# Side-chain changes in a minibinder for a TNase-like protein

The target is a TNase-like domain-containing protein from a marine sediment metagenome.

Target sequence: MRYIGIDAPETRPGELEAFGMEAWQANRQLVEGKIVHLERDVSETDKYGRLLRYIYVSDIFVNAELVRQGLARAKAYPPDTKYHDYLEKLEQQARQAGRGMWAK

Starting binder sequence: SDDELLALLFRNPAANARLFSAIGPTVLRMRRDGVDTASFETTLAGERYRVRLTAINGAAASPESRTEDFRVRIRNLDDQ

Predicted structure:
Amino acid sequence: MRYIGIDAPETRPGELEAFGMEAWQANRQLVEGKIVHLERDVSETDKYGRLLRYIYVSDIFVNAELVRQGLARAKAYPPDTKYHDYLEKLEQQARQAGRGMWAK
Amino acid sequence: SDDELLALLFRNPAANARLFSAIGPTVLRMRRDGVDTASFETTLAGERYRVRLTAINGAAASPESRTEDFRVRIRNLDDQ
Repeated sequence: MRYIGIDAPETRPGELEAFGMEAWQANRQLVEGKIVHLERDVSETDKYGRLLRYIYVSDIFVNAELVRQGLARAKAYPPDTKYHDYLEKLEQQARQAGRGMWAK
Repeated sequence: SDDELLALLFRNPAANARLFSAIGPTVLRMRRDGVDTASFETTLAGERYRVRLTAINGAAASPESRTEDFRVRIRNLDDQ
């Protein structure tokens, strides 16, 4: 599955293993027994057959939170642009606050 | 707390992306087969897990819907 409207840096091989148990427990606690809400824009899948969605968990807009924390860039992929202006504003906030990839 | 969980989640965005990347093929399969429940297995930190998705509104009930809701259950297969 791909997040609509963002471009996240690829993780290095083995990075998941380095944070594996702690990160996995956080992911499990975030999603376990919760409702995952998927919102489609225009496109069902990308050209590689990967599902394209805006993702929400416990009312957290995951696509947006990744941008807000400086873990992804806002990027428009027409025609799937419903939240692009909002995501750009979040990127600017992350840049101004020096979060994540924007840290000096 | 939720703030602590969010901080841990964003410390390792790869784990977040991997979980949701693995959910996608299962969602597509549920829609293809018209089923409301499906599972996939994954290995993390050397332990096996089964992730179960249950569609709240039914995969076949709203093929035109712009939204899809799933309850997620995760079981460690090596603990039990």

All structures and binding effects described here are computed, not measured.

## Design 1

Problem: What does E64Q do in a binder loop?

Solution: Predicted binding is essentially unchanged. Glutamate and glutamine both only graze target R40, so the charge probably matters little. The starting binder remains the parent sequence.

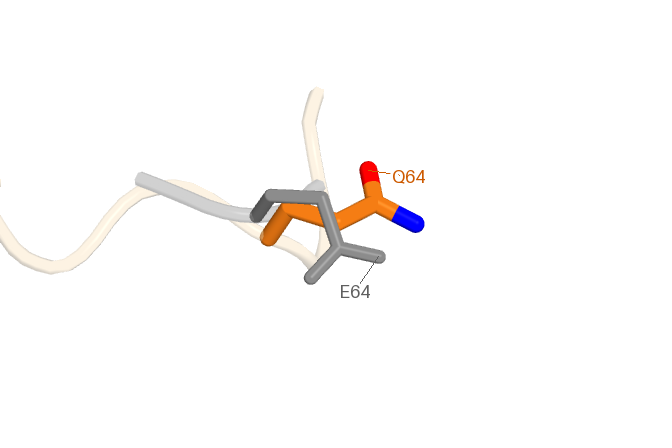
E64Q, with the old side chain gray and the new one orange; target residues, blue in other close-ups, are too distant to appear. Only one of the repeated predictions is pictured each time, with dashes for its possible hydrogen bonds; the text counts only contacts that most of the models share.

## Design 2

Problem: How does L5I in the binder's first helix fare?

Solution: It is expected to enhance affinity and joins the parent sequence. Leucine rests against target Q29, whereas isoleucine meets target K34 and I60. Binder L8 gains target Q29 and L30, suggesting that the differently branched side chain reseats the helix.

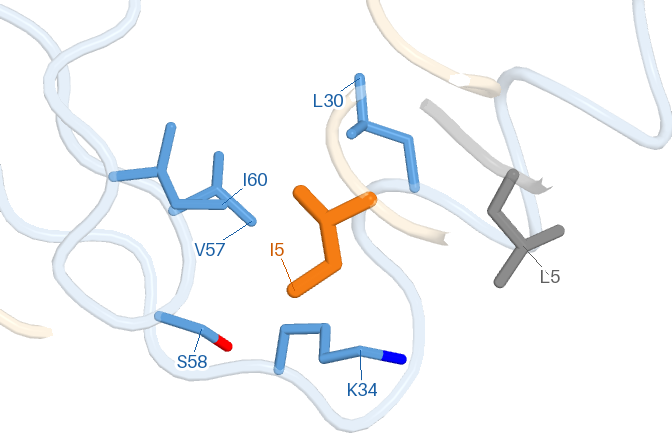
L5I near target K34, V57 and I60, with the old binder overlaid on the new pose.

## Design 3

Problem: What follows from E47I in the binder's second strand?

Solution: Predicted binding stays about the same, and the change is dropped. Isoleucine turns a glancing contact with target M21 into nonpolar packing, apparently too little to matter.

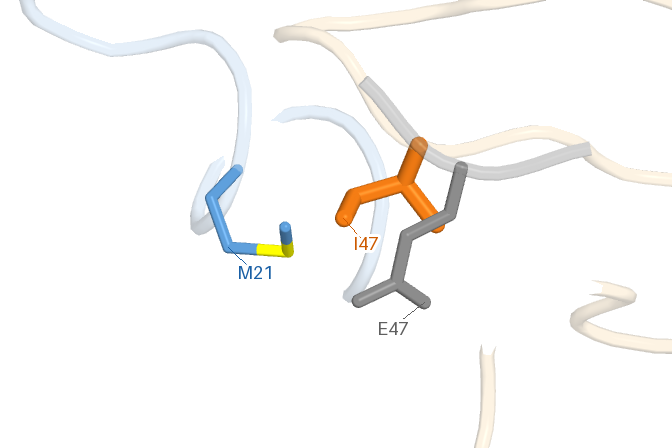
E47I beside target M21.

## Design 4

Problem: What about R66Y+D69N, in a binder loop and the third strand?

Solution: Expected affinity is similar, so the parent sequence stays. Tyrosine loses arginine's hydrogen bonds to the backbone of target R40 and D41, but removes a positive charge near R40; these effects may cancel. Asparagine preserves aspartate's hydrogen bond to target H37.

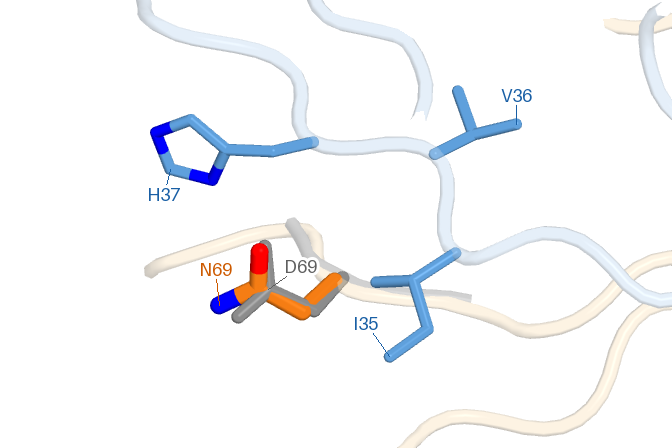
D69N with target I35, V36 and H37.

## Design 5

Problem: How does the binder respond to L8W+I74D, in its first helix and third strand?

Solution: It is less likely to bind, by the model, and neither change is kept. Tryptophan trades leucine's contacts with target A26 and Q29 for N27 and V31. Aspartate forms a salt bridge with target R28, but loses target W24 and sits near negatively charged E32. Either change could be responsible.

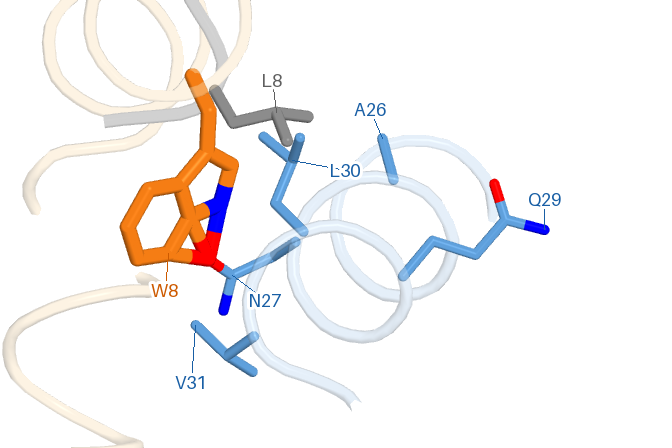
L8W among target A26, N27, Q29, L30 and V31.

## Design 6

Problem: Does N12E+F70H, in a binder loop and the third strand, make a difference?

Solution: Predicted binding is about level, and the parent sequence stands. Binder position 12 shifts from target F19 to A23. Histidine loses phenylalanine's packing against target V36 and L38 but retains the backbone hydrogen bond to V36, which may matter more.

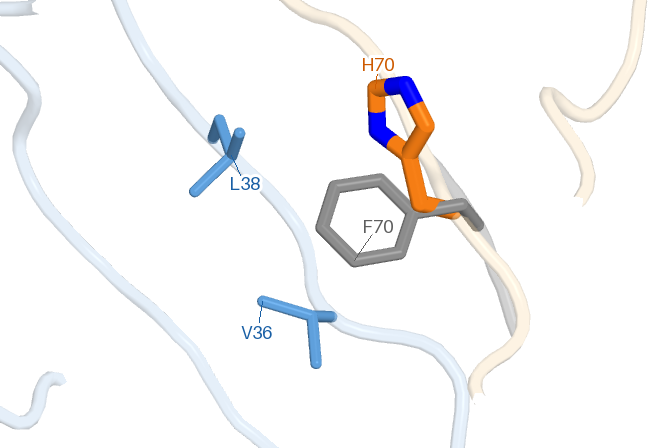
F70H next to target V36 and L38.

## Design 7

Problem: What is the effect of L44I in the binder's first strand?

Solution: Predicted binding is greatly improved, and this becomes the parent sequence. Isoleucine keeps leucine's contacts with target L16 and W24 and adds E17, G20 and M21. Binder T42 also gains packing there. Branching nearer the backbone seems to fit this helical surface more closely.

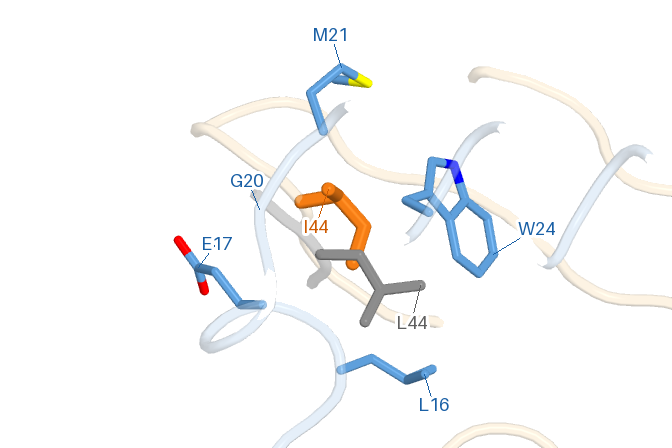
L44I against target L16, E17, G20, M21 and W24.

## Design 8

Problem: How does A17M in the binder's second helix fare?

Solution: Expected affinity hardly moves, so alanine stays. Methionine reaches beyond target Y3 to A8, T11 and L66, while binder F20 loses target L30 and binder A22 loses target L16. Gains and losses may balance.

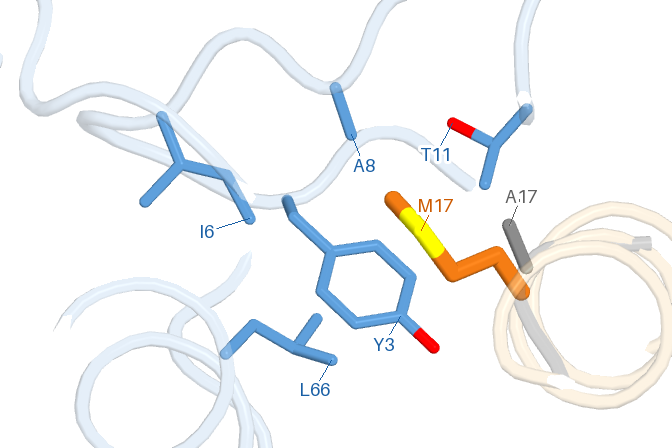
A17M with target Y3, A8, T11 and L66.

## Design 9

Problem: What does A14Q+R18E do in the binder's second helix?

Solution: This design is expected to be a stronger binder, and both changes enter the parent sequence. Glutamine keeps alanine's contact with target F19 and adds P9. Arginine lies against target E15, F19 and G14; glutamate exchanges G14 for T11 and L16 and hydrogen-bonds to the target R12 backbone. A closer fit to this target loop may explain the gain, though neither change is tested alone.

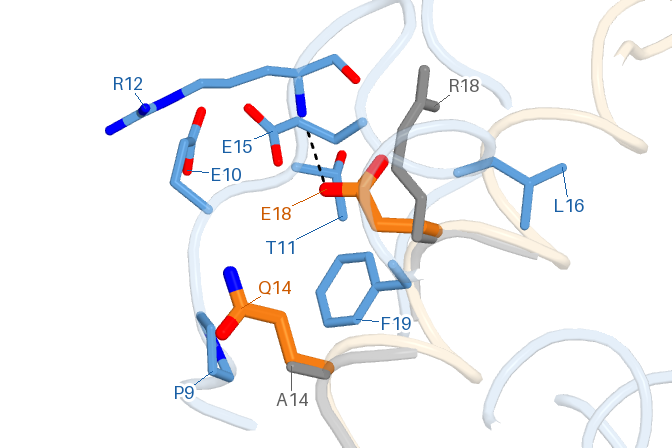
A14Q+R18E near target P9, T11, R12, E15, L16 and F19.

## Design 10

Problem: What happens with V27T in the binder's second helix?

Solution: Predicted binding is sharply reduced, and valine is retained. Valine nestles against target L38 and L51, whereas the threonine design cannot be placed reliably. Since the two are similar in size, the likely cost is a hydroxyl group on a nonpolar patch.

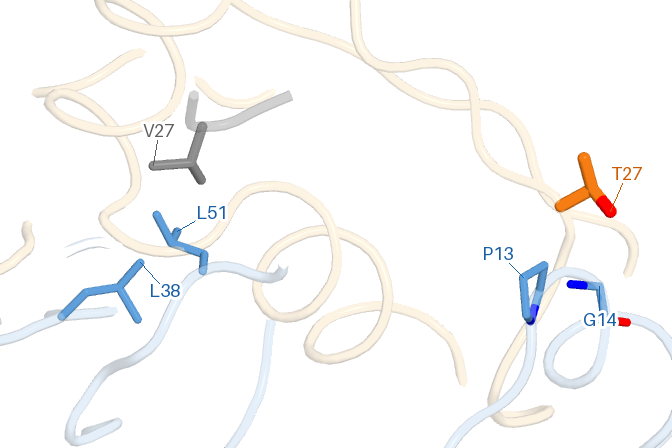
V27T overlaid on the parent's pose, with target P13, G14, L38 and L51.

## Design 11

Problem: What comes of G24W+I74N, in the binder's second helix and third strand?

Solution: The design is far less likely to bind, by the model, and is set aside. In the parent, glycine skims target M1 and L51, and isoleucine lies against target W24, R28 and E32. The new complex is too uncertain to interpret; crowding by tryptophan and lost nonpolar packing are both possible.

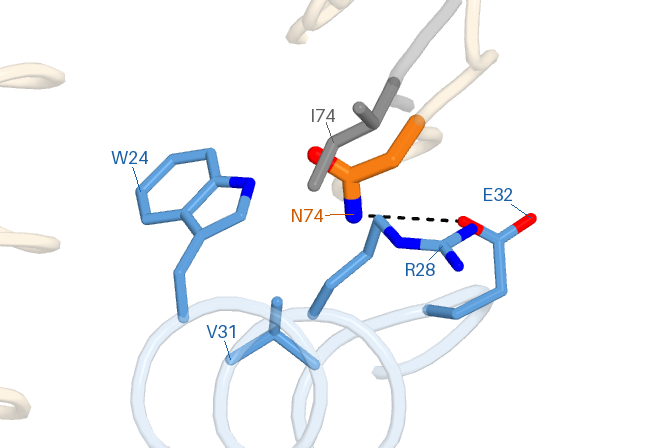
I74N with target W24, R28, V31 and E32.

## Design 12

Problem: How does L8F in the first helix affect the binder?

Solution: It is expected to reduce affinity greatly, so leucine stays. Leucine fits against target A26, Q29 and L30, while phenylalanine merely brushes Q29. Binder I5, L9 and F10 lose contacts too, suggesting that the rigid ring unsettles the helix.

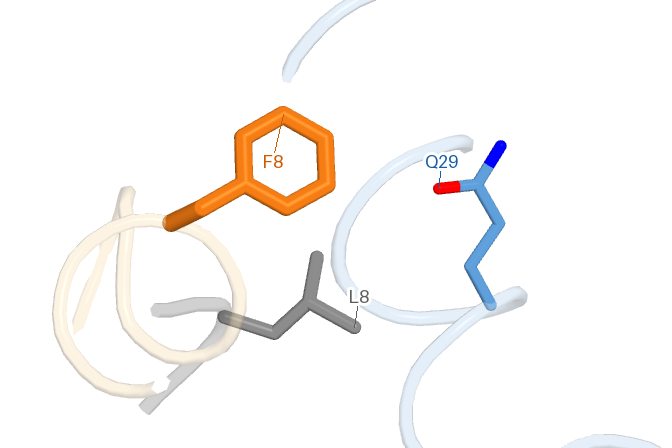
L8F near target Q29, with the old binder overlaid on the new pose.

## Design 13

Problem: What does I74D, in the binder's third strand, do alone?

Solution: Predicted binding is reduced, and the change is dropped. Aspartate still touches target W24 and R28 and forms a salt bridge with R28. It loses packing against target E32 and backbone hydrogen bonds to R28 and E32, which the new charge pair apparently cannot repay.

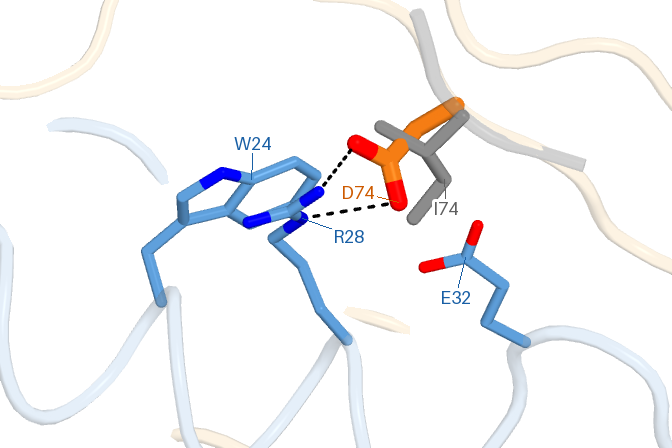
I74D beside target W24, R28 and E32.

## Design 14

Problem: How does I74A fare at the same binder position?

Solution: This design is expected to be a much weaker binder, so isoleucine remains. Alanine keeps the backbone hydrogen bonds to target R28 and E32 but loses packing against W24 and E32. Side-chain bulk thus appears important here, although binder N16 also loses its hydrogen bond to target N27.

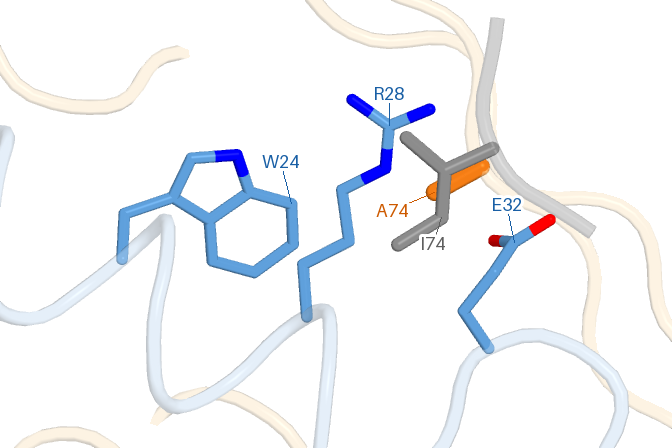
I74A beside target W24, R28 and E32.

## Design 15

Problem: What follows from A17R in the binder's second helix?

Solution: It is expected to reduce affinity and is not kept. Arginine presses against target Y3 and A8, where alanine makes little contact, but binder F20 loses target M1 and L30. Because methionine is tolerated in an earlier parent, charge may be more troublesome than size.

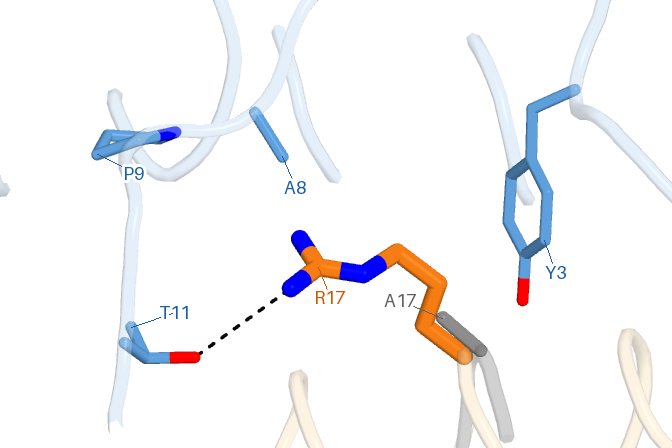
A17R with target Y3, A8, P9 and T11.

## Design 16

Problem: What about A22I+I74M, in the binder's second helix and third strand?

Solution: Predicted binding is greatly reduced, and the parent sequence stands. Binder A22 grazes target L16, while I22 finds no stable partner. Methionine keeps most of isoleucine's contacts but loses packing against target E32, and binder D2 and I5 lose target I60. These differences do not clearly explain so large a drop or single out either change.

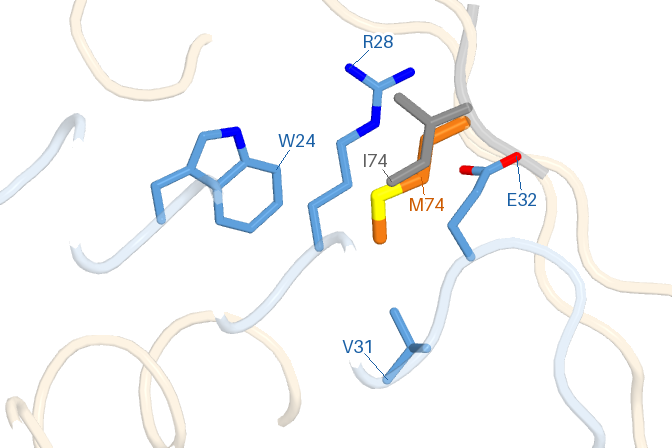
I74M with target W24, R28, V31 and E32.

## What the predictions favor

The best design carries L5I+A14Q+R18E+L44I and is expected to be a much stronger binder than the starting sequence.

Final sequence: SDDEILALLFRNPQANAELFSAIGPTVLRMRRDGVDTASFETTIAGERYRVRLTAINGAAASPESRTEDFRVRIRNLDDQ

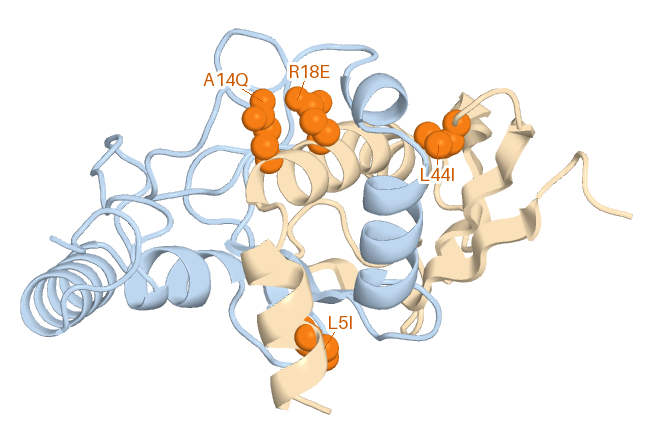
The final complex, with the target pale blue, the binder pale orange and the changed side chains as orange spheres.

The predictions favor closely fitted aliphatic side chains: binder I44 against target M21 and W24, I5 against target V57 and I60, and L8 against target A26, Q29 and L30. Likewise, binder V27 suits target L38 and L51, and binder I74 suits target W24, R28 and E32. Shape counts, since isoleucine outperforms the equally sized leucine at binder positions 5 and 44.

Polar side chains are favored as the binder pair Q14 and E18, beside target P9 to F19. The binder's third strand pairs with the backbone of target V36 and L38, and tolerates the substitutions tried at binder positions 69 and 70.

In the binder, the predictions argue against phenylalanine at 8, arginine at 17, threonine at 27, and alanine or aspartate at 74. Extra contact alone, as with binder M17 or I47, brings no expected gain.